Q: The target is a two-component system response regulator from Pseudomonadota, possibly just one domain of it.

Target sequence: MRILLIEDDMLIGDGIKTGLSKMGFSVDWFTQGRQGKEALYSAPYDAVILDLTLPGMDGRDILREWREKRSA

Starting nanobody, numbered sequentially along the chain: QVQLVESGGGLVQPGGSLRLSCAASGFTSSINAMAWFRQAPGKEREGVSWLSLSSGSATYVDSVKDRFTISRHNANNTVYLQMNMLKPEDTAIYYCAAIRATILGDYLIILIYWGQGTQVTVSS

Structure prediction before any mutation:
Amino acid sequence: MRILLIEDDMLIGDGIKTGLSKMGFSVDWFTQGRQGKEALYSAPYDAVILDLTLPGMDGRDILREWREKRSA
Amino acid sequence: QVQLVESGGGLVQPGGSLRLSCAASGFTSSINAMAWFRQAPGKEREGVSWLSLSSGSATYVDSVKDRFTISRHNANNTVYLQMNMLKPEDTAIYYCAAIRATILGDYLIILIYWGQGTQVTVSS
Repeated sequence: MRILLIEDDMLIGDGIKTGLSKMGFSVDWFTQGRQGKEALYSAPYDAVILDLTLPGMDGRDILREWREKRSA
Repeated sequence: QVQLVESGGGLVQPGGSLRLSCAASGFTSSINAMAWFRQAPGKEREGVSWLSLSSGSATYVDSVKDRFTISRHNANNTVYLQMNMLKPEDTAIYYCAAIRATILGDYLIILIYWGQGTQVTVSS
């Protein structure tokens, strides 16, 4: 199972990635919303964990863009 | 254990019609939306249609607007994609998806449950 994690805090992000990896998940962790958005478009994920407090882009905006880009 | 069972794919001539079905079962909590995606060879998986299960609102990618219709059976989590006026460029593997979204603390958690896919081939 493949998880997309978008979290800018290095300590929190590492903790989440490490914990989920010990549970047997494959975790792609990005610290910037733009990097996470690019990954979301390039691979099918089974879950997305979005930090709603990301600087520069609201996590809801990332999801909305993903749907709108695919609607074209 | 959530299961999505797709059916209705096949080979059809240009201008023809197919109806895809997706039955979702085994869920223990609400599903926010069900959707159809497709993936042509060498392309990214793209959204085709989205149906909100709470509002009943339907959305379509522009290339299928007025040709495809997403609908649901009132009694269960079965959705359909009626595909009319099919074109060769509609050839793809069509995937059903069930989408759950929830907020946990400062995080939006989106779970995506994928079907196995059903092949649609439009060729003369």

All structures here, and all verdicts on whether binding rises, falls or holds, are computed rather than measured.

What happens when the binder's CDR3 takes tyrosine 107 to isoleucine and isoleucine 110 to arginine?

A: Tyr107 hydrogen-bonds to target Glu7 and touches Ile16, Ile49, Leu50 and Asp51, while Ile110 lies against target Val48 and pairs with its backbone. This design is predicted to bind far more weakly. No reliable pose emerges. Losing the tyrosine or placing a charge beside valine could each be responsible.

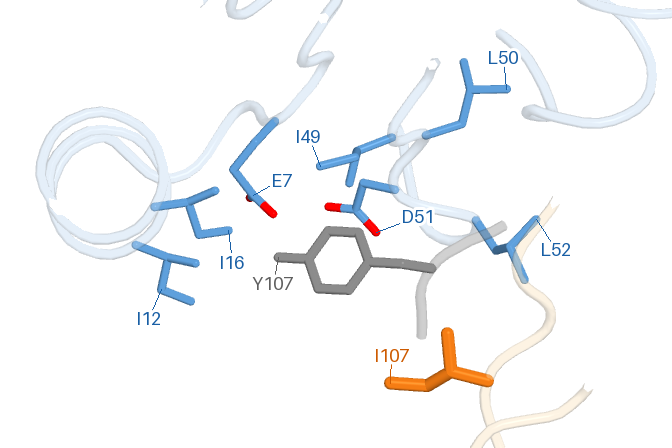
Tyrosine 107 to isoleucine, overlaid on the parent's pose near target Glu7 and Ile49, with the old side chain gray, the new one orange and target residues blue. Throughout, dashed lines are the polar contacts of just the one model drawn; only those that persist from model to model count as bonds in the text.

Q: And binder tyrosine 107 to arginine, alone?

A: This removes the same ring and its bond to target Glu7. The predicted effect is strongly negative, and the binder's placement is uncertain. Arginine could in principle pair with glutamate, but probably cannot replace an aromatic ring among hydrophobic neighbours.

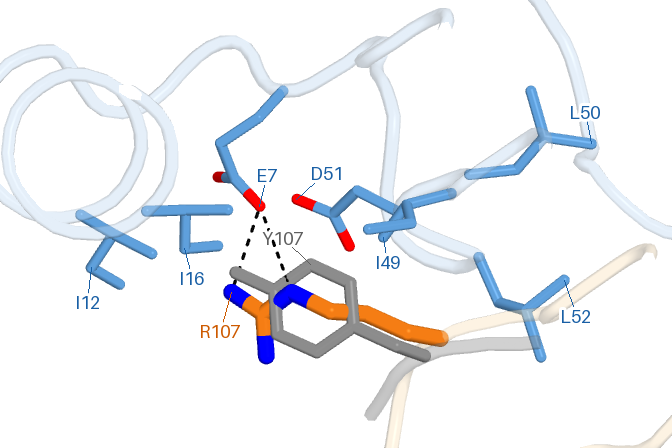
Tyrosine 107 to arginine, with target Glu7, Ile49 and Asp51.

Q: What about asparagine 32 to aspartate, in the binder's CDR1?

A: Asn32 has no consistent contact with the target. The design is predicted to bind better and becomes the parent sequence. Asp32 touches target Trp66 and forms a salt bridge with Arg67. The two side chains are similar in shape, so the charge is the likely benefit.

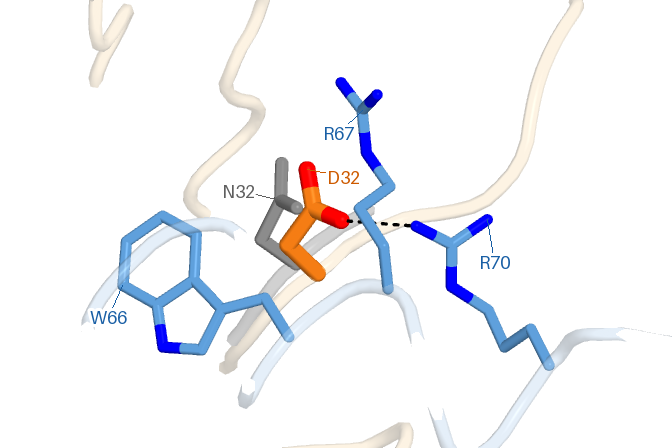
Asparagine 32 to aspartate, with the old binder overlaid on the new pose beside target Trp66 and Arg67.

Q: How does binder isoleucine 109 to proline fare?

A: Ile109, in CDR3, rests against target Ile49. The modelled interface deteriorates sharply, leaving no trustworthy pose. Binder residues 108 and 110 both pair with the backbone of a target strand, and proline, with its constrained ring and missing amide hydrogen, probably distorts the stretch between them.

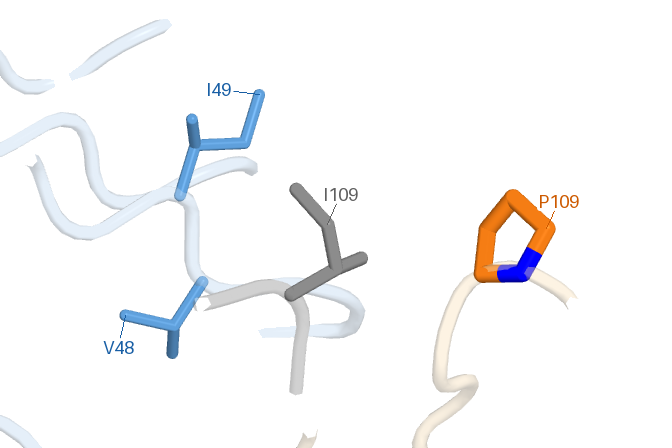
Isoleucine 109 to proline, overlaid on the parent's pose beside target Val48 and Ile49.

Q: What does binder tyrosine 107 to glycine do?

A: In this parent, Tyr107 bonds to target Glu7 and contacts Ile49, Leu50 and Asp51. The design is predicted to bind much worse, and the complex cannot be modelled with confidence. Like the earlier substitutions, this suggests that the site needs tyrosine's ring, its hydroxyl or both.

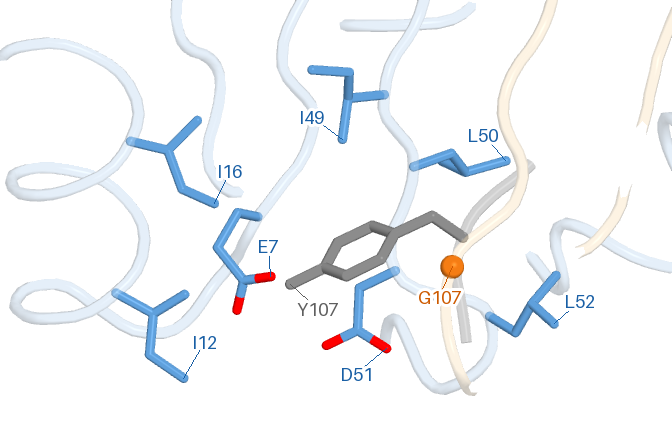
Tyrosine 107 to glycine, with target Glu7, Ile49, Leu50 and Asp51.

Q: And binder aspartate 32 to isoleucine?

A: Asp32 touches target Trp66 and pairs its charge with Arg67. The predicted effect is negative. Ile32 still reaches Arg67 but cannot form a salt bridge, so nonpolar contact seems a poor substitute for the charge.

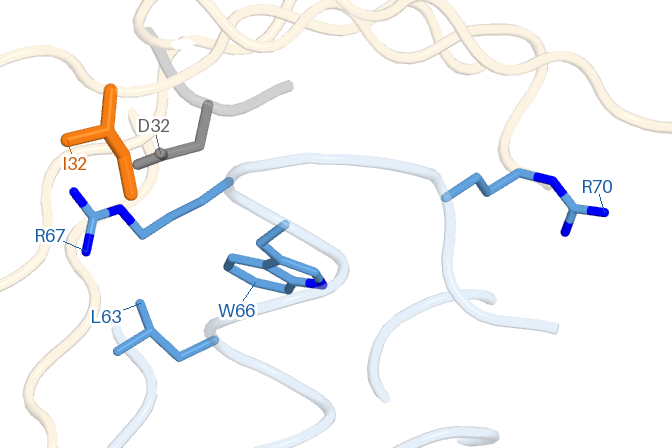
Aspartate 32 to isoleucine, with target Trp66 and Arg67.

Q: What follows from serine 54 to glycine, in the binder's CDR2?

A: Ser54 hydrogen-bonds to the backbone of target Trp66. The modelled interface improves greatly, and this design becomes the parent sequence. Gly54 bonds to Trp66 through its own backbone. Binder Ser52 also meets Trp66, and framework residues Phe37 and Gly47 engage target Ala43 and Ser42, respectively, although binder Leu108 leaves target Leu52. Glycine's small size and backbone freedom probably let the loop settle against the end of the target helix.

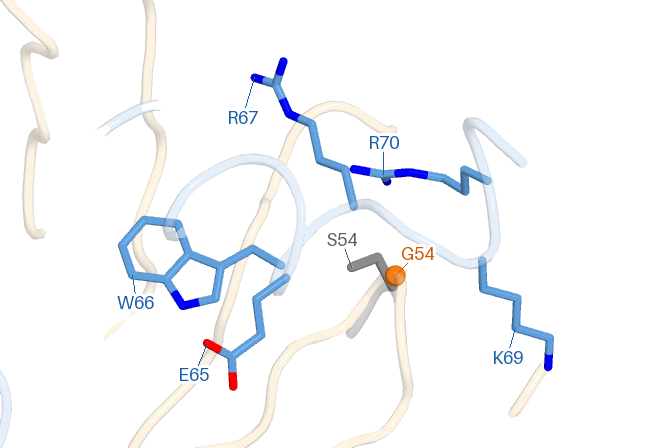
Serine 54 to glycine, with target Glu65, Trp66 and Arg67.

Q: What about tryptophan 50 to arginine together with isoleucine 109 to leucine in the binder?

A: Trp50, in CDR2, spans target Leu40, Tyr41 and Trp66, and Ile109 contacts target Ile49. The design is predicted to bind more weakly. Arg50 retains only Tyr41, while Leu109 merely grazes Val48 and Ile49. Both mutations appear to thin the hydrophobic contact, so neither can be singled out.

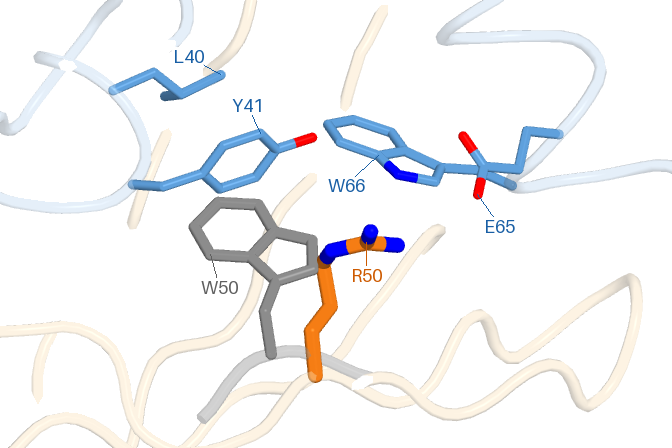
Tryptophan 50 to arginine, with target Leu40, Tyr41 and Trp66.

Q: What if binder aspartate 32 goes back to asparagine?

A: Asp32 now touches target Trp66 and Arg67, with a salt bridge to the latter. The reversion is predicted to bind far worse. Asn32 keeps only Trp66, and binder Gly47, Gly54 and Ala101 lose their hydrogen bonds to the target. The salt bridge may therefore steady the wider interface.

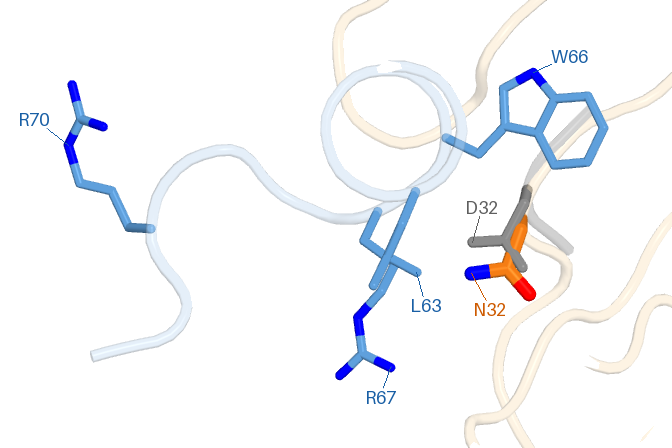
Aspartate 32 to asparagine, with target Trp66 and Arg67.

Q: How does leucine 108 to threonine, in the binder's CDR3, turn out?

A: Leu108 pairs with the backbone of target Leu50 and nestles against Leu50 and Leu63. The predicted effect is heavily negative. Thr108 keeps its links to Leu50 but misses Leu63, and binder Asp32 and Phe37 also lose some contact. Threonine is probably too short and polar for this hydrophobic spot.

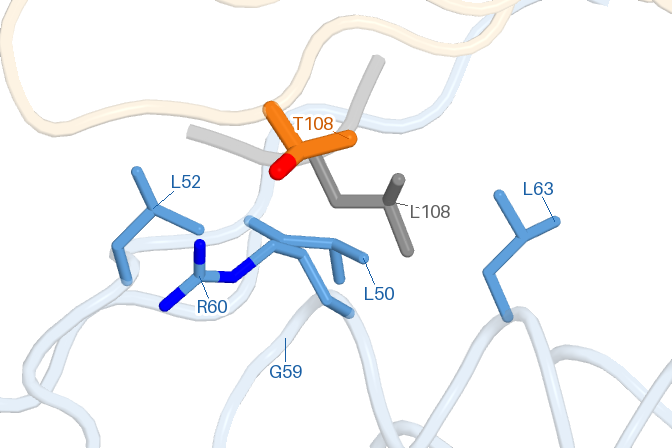
Leucine 108 to threonine, with target Leu50, Leu52 and Leu63.

Q: And binder glycine 54 to tyrosine?

A: Gly54 makes a backbone hydrogen bond with target Trp66. The modelled interface deteriorates severely. Tyr54 leans on target Arg67, but the backbone bond is gone. The ring likely prevents the close approach that glycine allows.

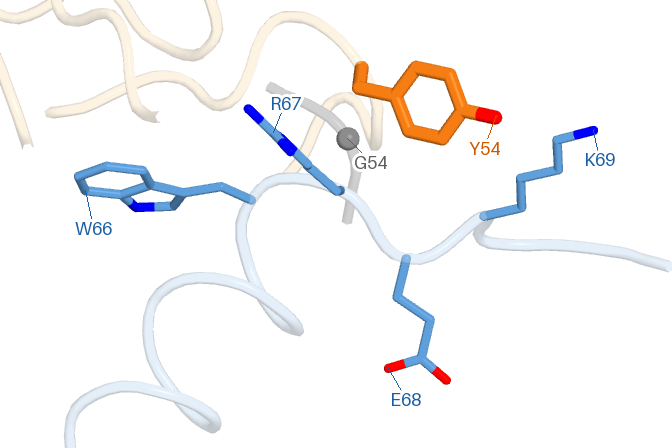
Glycine 54 to tyrosine, with target Trp66 and Arg67.

Q: What comes of isoleucine 103 to tyrosine with leucine 108 to phenylalanine, both in the binder's CDR3?

A: Ile103 touches target Leu52 and Leu63, and Leu108 touches Leu50 and Leu63. This design is predicted to bind worse. Tyr103 keeps only Leu52, while Phe108 retains leucine's contacts and adds Leu52. The binder shifts, and its Asp32 loses the salt bridge to target Arg67. The added bulk may be displacing it, though either ring could be the cause.

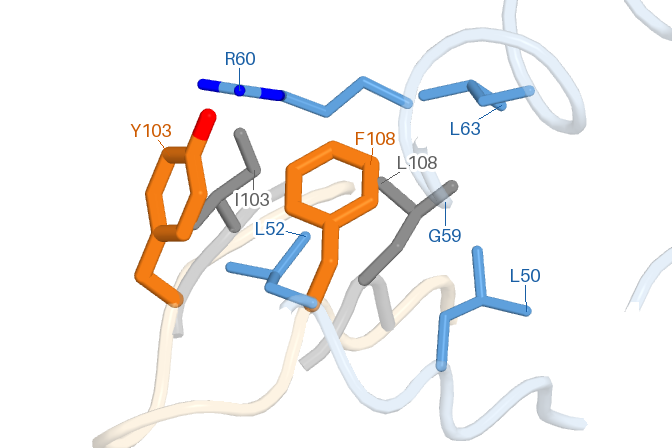
Isoleucine 103 to tyrosine and leucine 108 to phenylalanine, with target Leu50, Leu52 and Leu63.

Q: What about arginine 100 to threonine with isoleucine 112 to tyrosine, in the same binder loop?

A: Arg100 makes no lasting target contact. Ile112 touches target Tyr45 and Asp46 and pairs with the Asp46 backbone. The design is predicted to bind more tightly, and both mutations enter the parent sequence. Tyr112 preserves those contacts, reaches target Val48 and hydrogen-bonds to the Leu40 backbone. Thr100 has no steady partner either. Tyrosine's longer reach is a plausible explanation, but the mutations are not tested separately, and position 100 could act through the loop's shape.

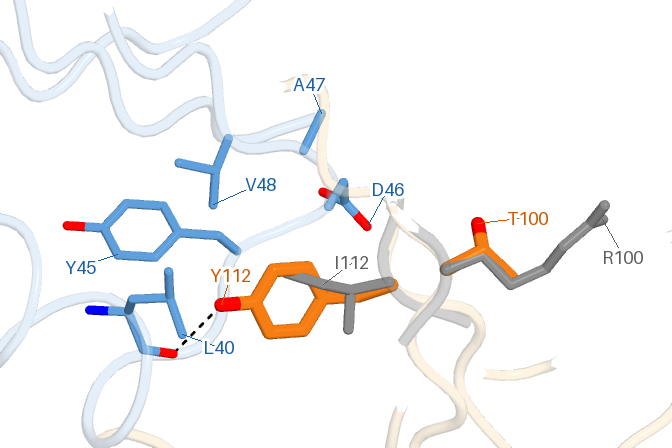
Isoleucine 112 to tyrosine and arginine 100 to threonine, with target Leu40, Tyr45, Asp46 and Val48.

Q: And binder leucine 108 to phenylalanine by itself?

A: In the current parent, Leu108 sits against target Ile62 and Leu63 and bonds to the Leu50 backbone. Binding is predicted to be much weaker. Phe108 keeps that bond and Leu63 but trades Ile62 for Leu52. The pose moves, separating binder Phe37, Gly47 and Trp50 from target Ala43, Ser42 and Tyr41, respectively. Taken with threonine, this suggests a site fitted to leucine's size and shape.

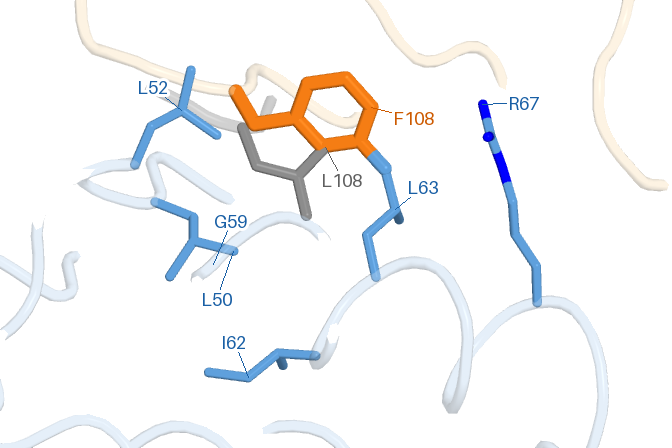
Leucine 108 to phenylalanine, with target Leu52, Ile62 and Leu63.

Q: What happens with serine 52 to tyrosine plus serine 55 to leucine, in the binder's CDR2?

A: Ser52 touches target Trp66, and Ser55 hydrogen-bonds to the backbones of Glu65, Trp66 and Glu68. The predicted effect is strongly negative. Tyr52 still meets Trp66, whereas Leu55 lies against Glu68 and Lys69 without any of those bonds. Their loss is a likely cost, though crowding by the tyrosine may contribute.

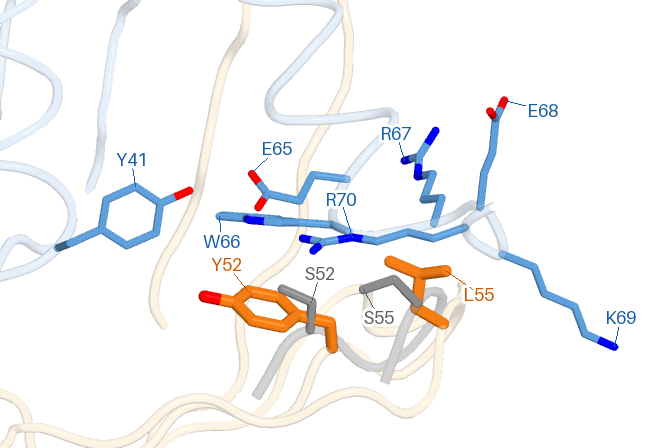
Serine 52 to tyrosine and serine 55 to leucine, with target Glu65, Trp66, Glu68 and Lys69.

Q: How about binder tryptophan 50 to tyrosine?

A: Trp50 covers target Leu40, Tyr41 and Trp66. The design is predicted to bind far more weakly. Tyr50 touches Tyr41 and gains a hydrogen bond to the Leu40 backbone, but, like arginine, misses Trp66. Binder Tyr112 also loses target Val48. Tryptophan's broad double ring seems necessary to bridge the two target helices.

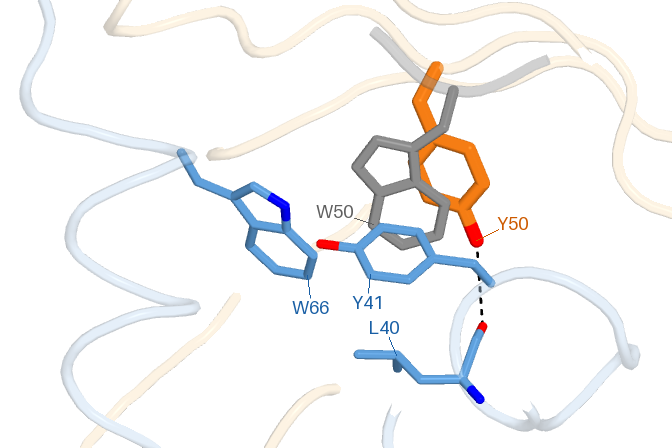
Tryptophan 50 to tyrosine, with target Leu40, Tyr41 and Trp66.

Q: And binder glycine 54 to glutamate with isoleucine 109 to leucine?

A: Gly54 bonds to the backbone of target Trp66, and Ile109 rests on target Ile49. The modelled interface deteriorates greatly. Glu54 touches Arg67 without forming a salt bridge and loses the backbone bond, while Leu109 only brushes Val48 and Ile49. The change at 54 resembles that seen with tyrosine, but the leucine may share the blame.

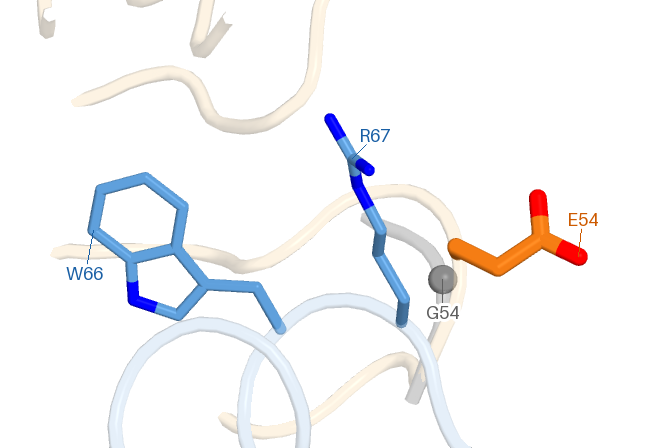
Glycine 54 to glutamate, with target Trp66 and Arg67.

Q: Which design comes out best overall?

A: The one carrying asparagine 32 to aspartate, serine 54 to glycine, arginine 100 to threonine and isoleucine 112 to tyrosine. It is predicted to bind far more tightly than the starting nanobody, and its interface is modelled with confidence.

Final sequence: QVQLVESGGGLVQPGGSLRLSCAASGFTSSIDAMAWFRQAPGKEREGVSWLSLGSGSATYVDSVKDRFTISRHNANNTVYLQMNMLKPEDTAIYYCAAITATILGDYLIILYYWGQGTQVTVSS

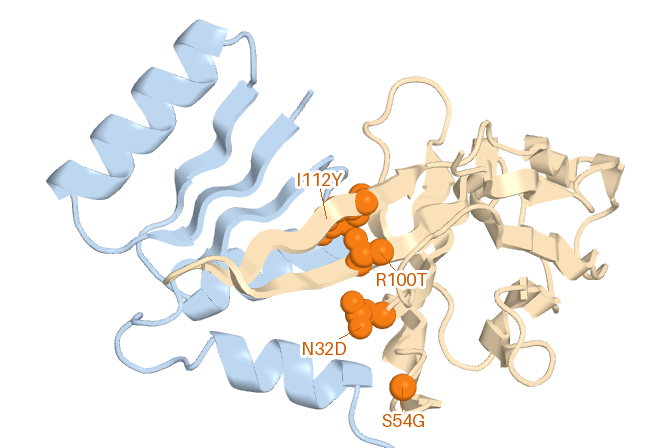
The whole final complex, with the target pale blue, the binder pale orange and side chains that differ from the start as orange spheres.

Q: What does this target want from a binder?

A: The predictions favor a CDR3 that runs alongside the target's strand, with binder residues 106, 108, 110 and 112 pairing with the backbones of target Leu52, Leu50, Val48 and Asp46. On that stretch they favor tyrosine at 107 for target Glu7 and its hydrophobic surroundings, and leucine at 108 against target Ile62 and Leu63. The isoleucines at 109 and 110 stay, and tyrosine at 112 is supported in combination with threonine at 100.

Around target Trp66 and Arg67, they favor a negative charge at binder position 32, tryptophan at 50 reaching across to target Leu40 and Tyr41, and a compact CDR2, with glycine at 54 and serines at 52 and 55, that can hydrogen-bond to the target's backbone.

They argue against removing the charge at binder position 32, replacing Trp50 or Tyr107, putting proline in the paired strand, adding bulk at 54, or swapping Leu108 for a small polar or large aromatic residue.